User: What surface does this nanobody cover on its target, a CARDB domain-containing protein from unclassified Halobacteriales?

Target: MDLRIDNFGNESHDVSVRIIKNGSTVTYKNNLTIEPAGSDGYTRLILEDVIDAPGEYEIRATVDGKYSDSVTWTIGERYTETASEQWEVNLDWQEAIVVKRVANM

Starting nanobody: QVQLVESGGGLVQPGGSLRLSCVDSRSDSNVYRSNWYRQAPGKERELVAALIVGGSARYADSVKGRFTISRDNAKNTVYLQMRDLKPEDTAVYYCNLFDRSEDGPTPWGQGTQVTVSS

Folding the sequences together gives this model.
């Protein structure tokens, strides 16, 4: 399962991503910088395979050390039968927006 | 394939108002995010307003309280109502949309020129 990060704004941002399994175990940790929107009106980063096993997950994003949001998601054994799913973090002027998963077409 | 068409720009005095329109001619669109950008001469295109389906409108600090983004779903049209216009608002204004059926945003249109001058 992938996490998609989109920056629509005019500034670069530092994004800290943490994924916590079953309320206690950090299973994913990434600190990254996403550049301002390009000529197409956005810049996109994809963090691949951030969740690869069943469990309860909290996906937390922090932008510039100030703005945070999170989502919780329960993944059962049938997760591996789903084609491609992505979670989205959308940034608007230093705000983190954790968007719901995007099912494969 | 029809691109978005921006309109409603013009020459206005400081303190004036304009309403910009962004018409989406596609009959089957499933828009989840609408954006207005502007590009002043010699500068990069910058996001000024966004409207997210199921969420609130968002604005750049430089336009908060003066600009309002809205959508008329029946007309497939996104608006940018601009009030208390200032010389620094002078730019070409562009819209783009994100649609659940597409991988990326709509291509840029021609834009609409807004000039604020005394």
């Amino acid at each position: 399962m992938d996490l998609r990060i989109d920056n629509f704004g005019n500034e670069s941002h530092d994004v800290s991503v943490r994924i916590i399994k079953n309320g206690s175990t950090v299973t994913y940790k990434n600190n990254l910088t996403i550049e301002p929107a390009g000529s197409d009106g956005y810049t996109r980063l994809i963090l691949e395979d951030v969740i690869d096993a069943p469990g309860e997950y909290e996906i937390r994003a922090t932008v510039d050390g100030k703005y945070s949001d999170s989502v919780t998601w329960t993944i059962g054994e049938r997760y591996t039968e789903t084609a491609s799913e992505q979670w989205e973090v959308n940034l608007d002027w230093q705000e983190a927006i954790v968007v719901k998963r995007v099912a494969n077409m | 394939q029809v691109q978005l068409v921006e309109s409603g720009g013009g020459l206005v005095q400081p303190g004036g108002s304009l309403r910009l329109s962004c018409v989406d001619s596609r009959s089957d669109s499933n828009v989840y995010r609408s954006n207005w950008y502007r590009q002043a001469p010699g500068k990069e295109r910058e996001l000024v307003a966004a409207l997210i389906v199921g969420g609130s409108a968002r604005y750049a600090d430089s336009v908060k309280g003066r600009f309002t983004i809205s959508r008329d779903n029946a007309k497939n049209t996104v608006y940018l109502q601009m009030r208390d216009l200032k010389p620094e608002d002078t730019a070409v204004y562009y819209c783009n949309l994100f649609d659940r059926s597409e991988d990326g945003p709509t291509p840029w249109g021609q834009g609409t020129q807004v000039t604020v001058s005394s």

Reply: It covers a patch of strands and loops where aromatic side chains lie among charged ones. The target's Phe8, Tyr42 and Trp93 meet the binder's CDR loops and framework, with the acidic Asp92 and Glu95 alongside. Every structure and binding outcome here is computed rather than measured. Numbering is sequential along each chain, without an antibody scheme.

User: If the binder's Arg33 went to Met, Arg58 to Tyr and Pro105 to Tyr, would you call the result a stronger or weaker binder?

Reply: Weaker, by prediction. In the reference, meaning the best design so far, CDR1's Arg33 lies against the target's Phe8 and forms a salt bridge with Asp92. CDR2's Arg58 rests on target Trp93 and Ile97 and pairs with Glu95, while CDR3's Pro105 sits on Tyr42. The new design cannot be placed reliably. Losing the positive charges may hurt, but the mutations cannot be judged separately.

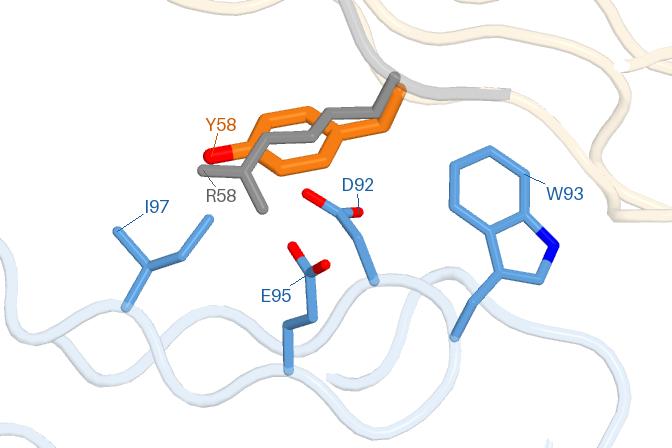
Arg58 to Tyr, overlaid on the reference pose near target Trp93 and Glu95, with the old side chain gray, the new one orange and target residues blue. Dashes in these pictures mark polar contacts in a single prediction; the text counts only contacts that most of the models share.

User: Is the design with Arg33 to Lys and Pro105 to Asp a stronger binder than the reference?

Reply: No, it is predicted to be weaker, and its position is uncertain. Lysine keeps the charge but lacks arginine's flat, branched tip, which may suit the target's Phe8 and Asp92 together. Aspartate also puts a charge where proline meets the target's Tyr42 ring.

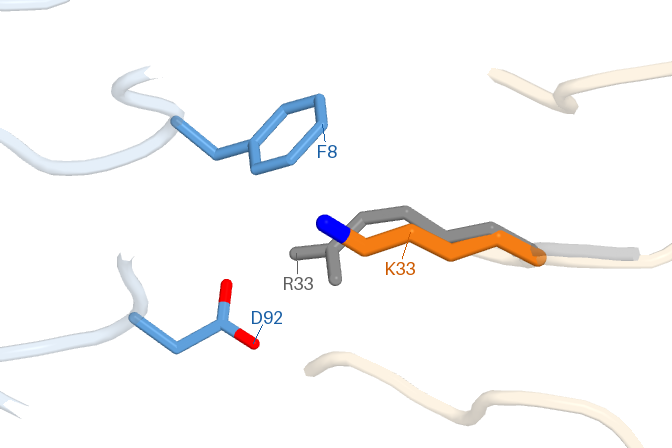
Arg33 to Lys, overlaid on the reference pose beside target Phe8 and Asp92.

User: Do Gly55 to Arg, Arg58 to Lys and Phe98 to Pro together weaken or strengthen the association?

Reply: They weaken it in the model, leaving no dependable pose. Gly55 in CDR2 has no steady contact to lose, but CDR3's Phe98 packs against the target's Phe8 and Tyr42. Proline removes that aromatic ring and constrains the backbone, a plausible cause, though either other mutation could contribute.

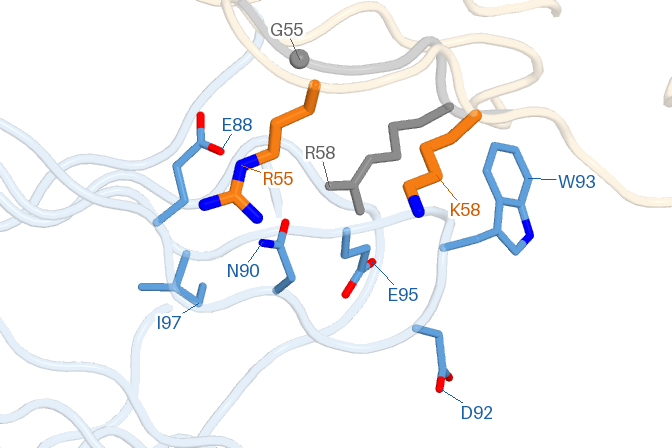
Arg58 to Lys and Gly55 to Arg, with target Asp92, Trp93, Glu95 and Ile97.

User: With Val53 to Ile, Arg58 to Lys and Ser101 to Asp, is the design expected to keep, gain or lose binding?

Reply: It is likely to lose binding. CDR2's Val53 has no consistent target contact, and CDR3's Ser101 only grazes the target's Met105. That makes Arg58 the natural suspect, since lysine offers a narrower surface to target Trp93, but no trustworthy pose confirms this.

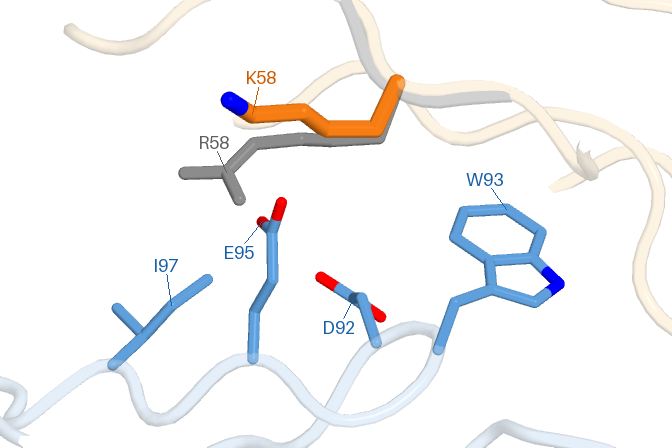
Arg58 to Lys, overlaid on the reference pose near target Trp93 and Glu95.

User: How does Arg100 to Thr fare compared with the reference?

Reply: It fares worse in the prediction, with no settled placement. This CDR3 arginine has no steady hold on the target, so the contacts don't explain the loss.

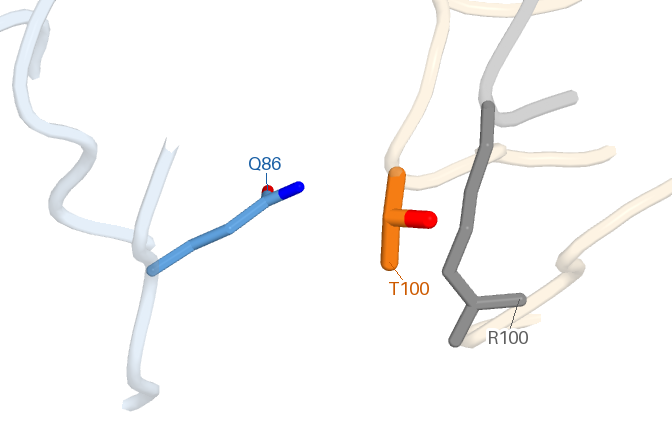
Arg100 to Thr, with target Gln86.

User: Suppose someone swapped Arg33 to Val and Arg58 to Trp. Would that be an upgrade?

Reply: No, a predicted downgrade. Both new side chains offer hydrophobic surface, but neither can form a salt bridge with the target's Asp92 or Glu95. The pose is unreliable, so lost charge pairing is only a possible explanation.

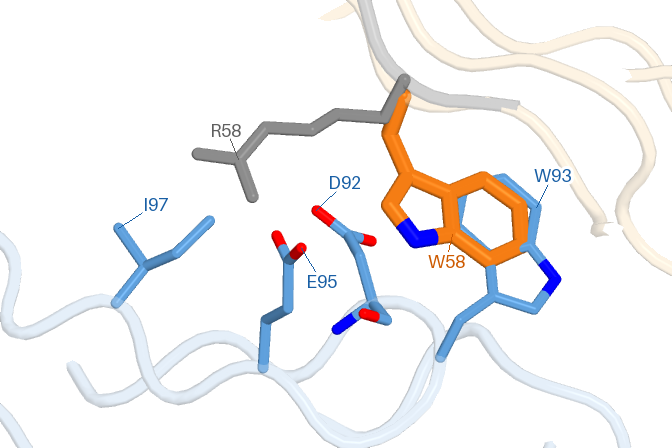
Arg58 to Trp, overlaid on the reference pose near target Trp93, Glu95 and Ile97.

User: With Arg33 to Asn alone, would you call the binder stronger or weaker?

Reply: Weaker, as modelled, and the loss belongs to this position. The design has no clear pose. Asparagine can form hydrogen bonds, but it is short and neutral, so it probably cannot both cover the target's Phe8 and engage Asp92.

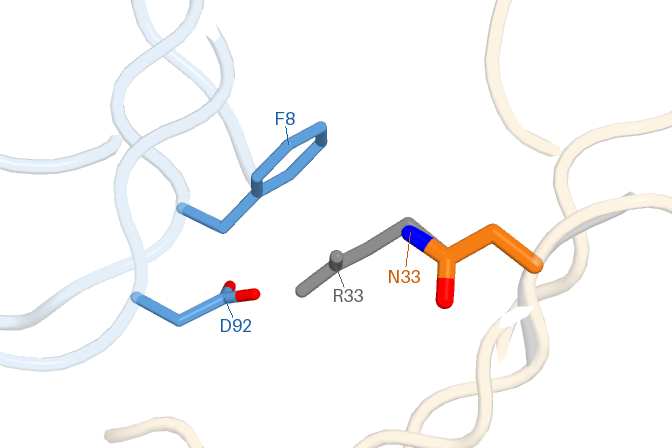
Arg33 to Asn, overlaid on the reference pose beside target Phe8 and Asp92.

User: Is Arg33 to Tyr a stronger binder than the reference?

Reply: No, the prediction is weaker, without a reliable placement. A ring could in principle pack against the target's Phe8, but it brings no charge for Asp92. Taken with the other replacements, this suggests the site prefers arginine's combination of reach, shape and charge.

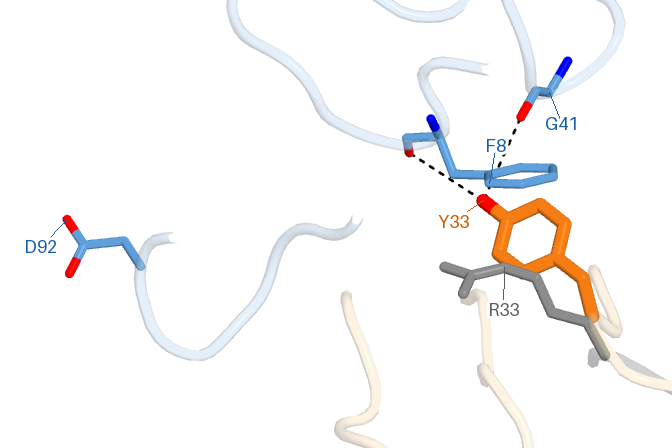
Arg33 to Tyr, with target Phe8, Gly41 and Asp92.

User: Does Tyr59 to His weaken or strengthen the association?

Reply: It strengthens the predicted association, and this design becomes the reference. Either side chain at this CDR2 position only brushes the target's Trp93. The gains appear elsewhere: binder Tyr32 now packs against target Glu88, and binder Ser101 against target Met105. The smaller ring may let the nanobody settle differently, though its own contact doesn't explain the improvement.

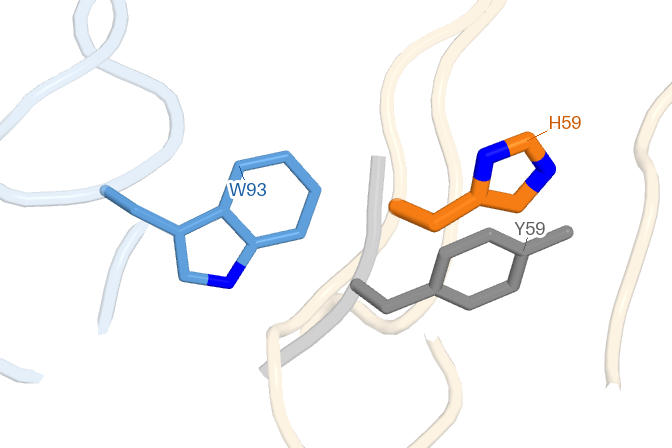
Tyr59 to His beside target Trp93.

User: Are Arg33 to Gly, Gly54 to Val and Asp103 to Ser together expected to keep, gain or lose binding?

Reply: They are likely to lose a great deal, and no convincing pose emerges. Glycine removes the side chain that meets the target's Phe8 and Asp92. CDR2's Gly54 has no steady contact, and CDR3's Asp103 bonds to target Arg44 through its backbone, which serine could in principle preserve. Arg33 is therefore the likeliest cause, although it isn't isolated.

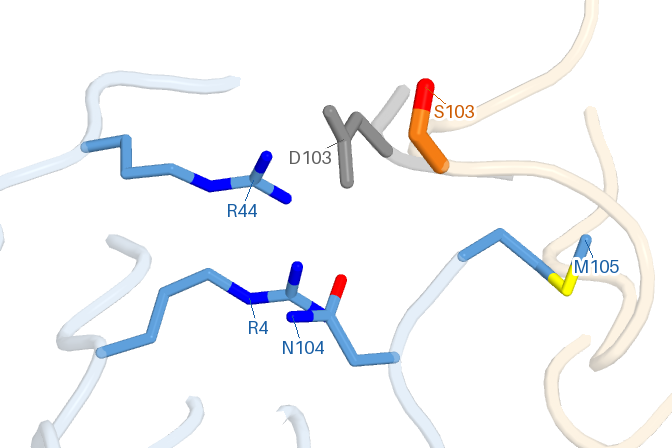
Asp103 to Ser, overlaid on the reference pose near target Arg4 and Arg44.

User: How does Phe98 to Tyr fare against the reference?

Reply: Far worse, according to the prediction, which cannot position it with confidence. The only addition is a hydroxyl on the ring that nestles against the target's Phe8 and Tyr42. That spot may be too tight for it, or may bury it without a hydrogen-bond partner.

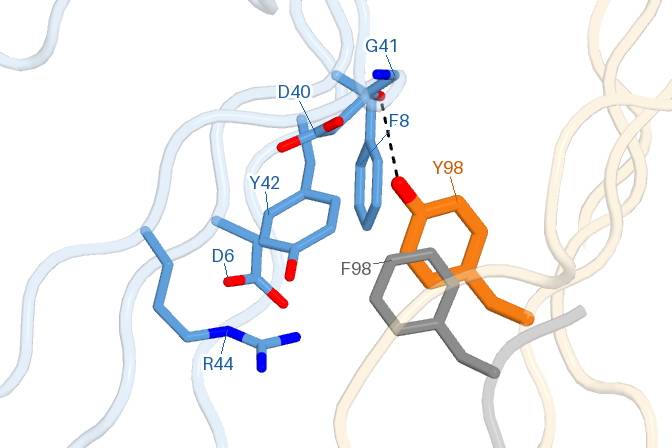
Phe98 to Tyr, with target Phe8, Asp40, Gly41 and Tyr42.

User: Would swapping Tyr32 to Trp, Asn96 to Tyr and Ser101 to Asn be an upgrade?

Reply: No, a large predicted downgrade, with the pose in doubt. CDR1's Tyr32 hydrogen-bonds to the target's Arg4 and Glu88, and tryptophan lacks its hydroxyl. CDR3's Asn96 just reaches target Asp40, where a ring might crowd, while Ser101 rests on target Met105. Any of these mutations could be responsible.

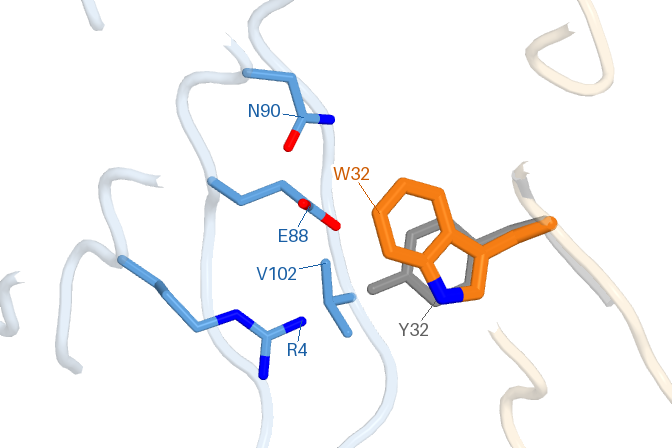
Tyr32 to Trp, overlaid on the reference pose near target Arg4 and Glu88.

User: If Arg58 went to Lys and His59 to Tyr, would the result be stronger or weaker?

Reply: Much weaker in the model, with no dependable placement. In this reference, Arg58 lies against the target's Trp93 and Ala96, and lysine may cover them less well. The other mutation undoes the earlier gain at position 59, so lysine cannot take all the blame.

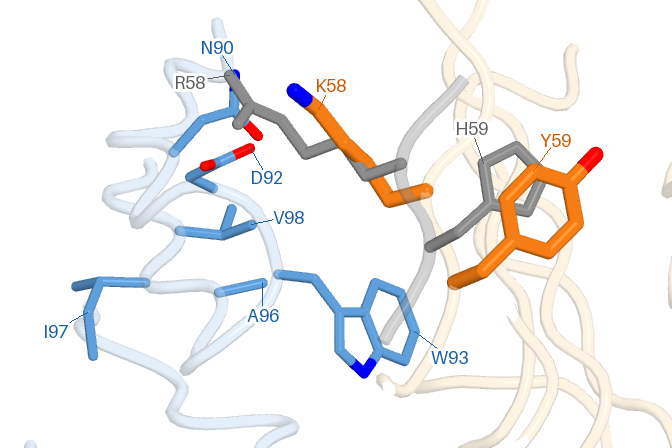
Arg58 to Lys and His59 to Tyr, with target Asp92, Trp93 and Ala96.

User: Is Ser101 to Asp alone a stronger binder than the reference?

Reply: No, it is computed to be weaker, and its pose is unresolved. Serine packs against the target's Met105 here, and a charged carboxylate may be a poor neighbor for that nonpolar side chain in this arrangement.

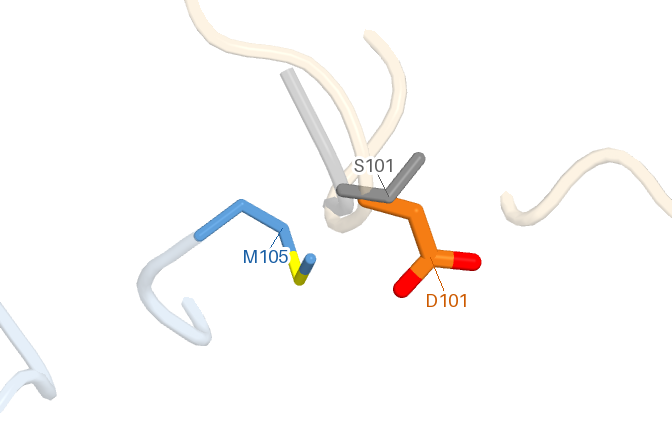
Ser101 to Asp, overlaid on the reference pose beside target Met105.

User: Do Gly55 to Arg and Glu102 to Phe weaken or strengthen the association?

Reply: They greatly strengthen it in the prediction, and both carry into the new reference. Where glycine had no steady contact, Arg55 forms a salt bridge with the target's Asp69, lies along Ile97 and hydrogen-bonds to the backbone of Val98. Position 102 in CDR3 makes no steady contact either way, so arginine looks the likelier contributor, though it is not tested alone. The earlier design with Arg55 also altered Arg58 and Phe98, which may have masked a benefit.

Other contacts shift too. Binder Arg45, Asn96 and Asp103 gain polar links to target Asn10, Asp40 and Arg4, respectively. Binder Tyr32 loses its bond to target Arg4, and binder Leu47 and Ser101 stop packing against target Phe8 and Met105.

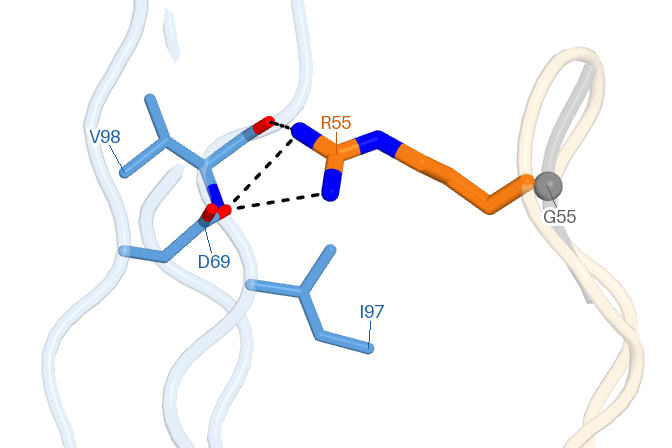
Gly55 to Arg, with target Asp69, Ile97 and Val98.

User: With Asn30 to Gly, Ala50 to Phe and His59 to Leu, is the design expected to keep, gain or lose binding?

Reply: It is likely to lose heavily, and it has no reliable pose. CDR1's Asn30 and CDR2's Ala50 and His59 only skim the target's Asn104, Asp92 and Trp93, respectively. A bulky phenylalanine might crowd the area around target Asp92, but such light contacts don't identify a cause.

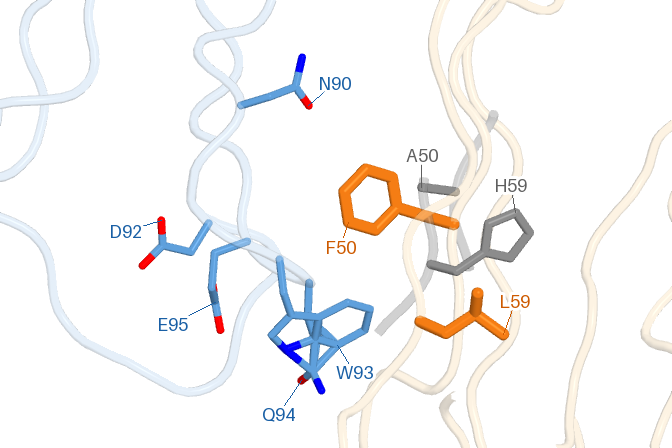
Ala50 to Phe and His59 to Leu, with target Asp92, Trp93 and Glu95.

User: How does the design with Arg100 to Thr, Ser101 to Asp and Phe102 to Glu fare?

Reply: It is predicted to fare better and becomes the reference. Thr100 keeps arginine's backbone hydrogen bond to the target's Arg101 and adds packing against that residue and Val102. Binder Asp101 has no steady contact, like the serine it replaces, and the restored Glu102 grazes target Arg4 and Arg101. Binder Asp103 regains its backbone bond to target Arg44.

A more negative CDR3 may suit these target arginines. Yet Thr100 and Asp101 each scored worse alone in earlier references, so their value seems to depend on context, and no single mutation earns the credit.

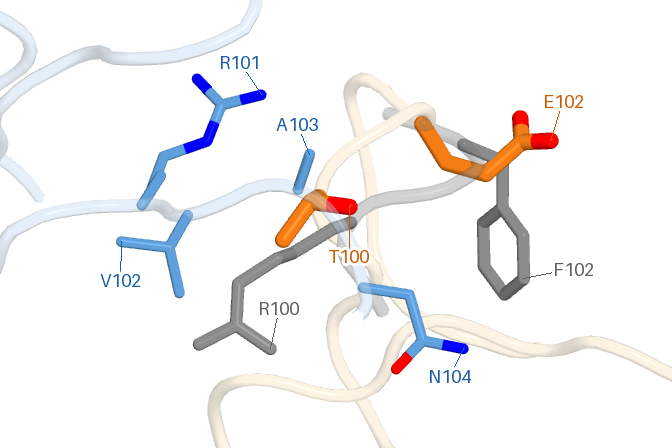
Arg100 to Thr and Phe102 to Glu, with target Arg101 and Val102.

User: Which design is best overall?

Reply: That last one, which is predicted to bind far better than the start and has a confidently modelled interface. It carries Gly55 to Arg, Tyr59 to His, Arg100 to Thr and Ser101 to Asp.

Final nanobody: QVQLVESGGGLVQPGGSLRLSCVDSRSDSNVYRSNWYRQAPGKERELVAALIVGRSARHADSVKGRFTISRDNAKNTVYLQMRDLKPEDTAVYYCNLFDTDEDGPTPWGQGTQVTVSS

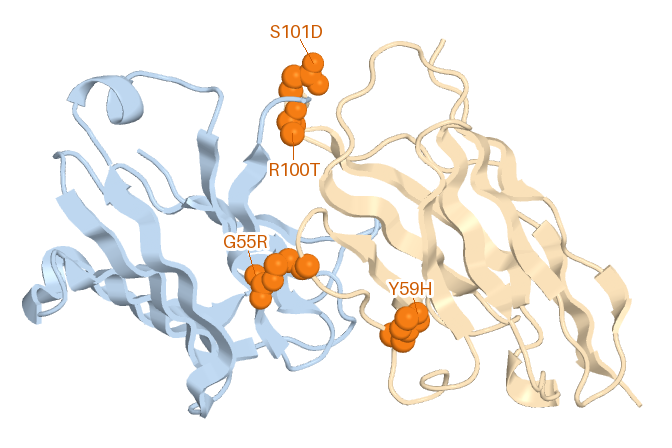
The final complex, with the target pale blue, the binder pale orange and side chains that differ from the start as orange spheres.

User: What does this target want from a binder?

Reply: The predictions favor arginines where acidic and hydrophobic target residues lie together: binder Arg33 at Phe8 and Asp92, Arg58 at Trp93, Asp92 and Glu95, and Arg55 at Asp69 and Ile97. Only Arg33 has support from single mutations. They also favor an unsubstituted phenyl ring at binder position 98, against target Phe8 and Tyr42, and histidine over tyrosine at 59.

Around that core, binder Tyr32 hydrogen-bonds to target Glu88, and a CDR3 carrying Thr100 and acidic residues meets the target's arginines. The framework contributes too, with Tyr37 and Trp108 on the target loop from Ser39 to Gly41, and Leu47 and Ala60 on target Trp93.

The predictions argue against replacing Arg33, adding a hydroxyl to Phe98, or introducing Thr100 or Asp101 without their surrounding mutations. More tentatively, they disfavor replacing Arg58, even with lysine, and adding bulk at binder positions 32, 50 and 96.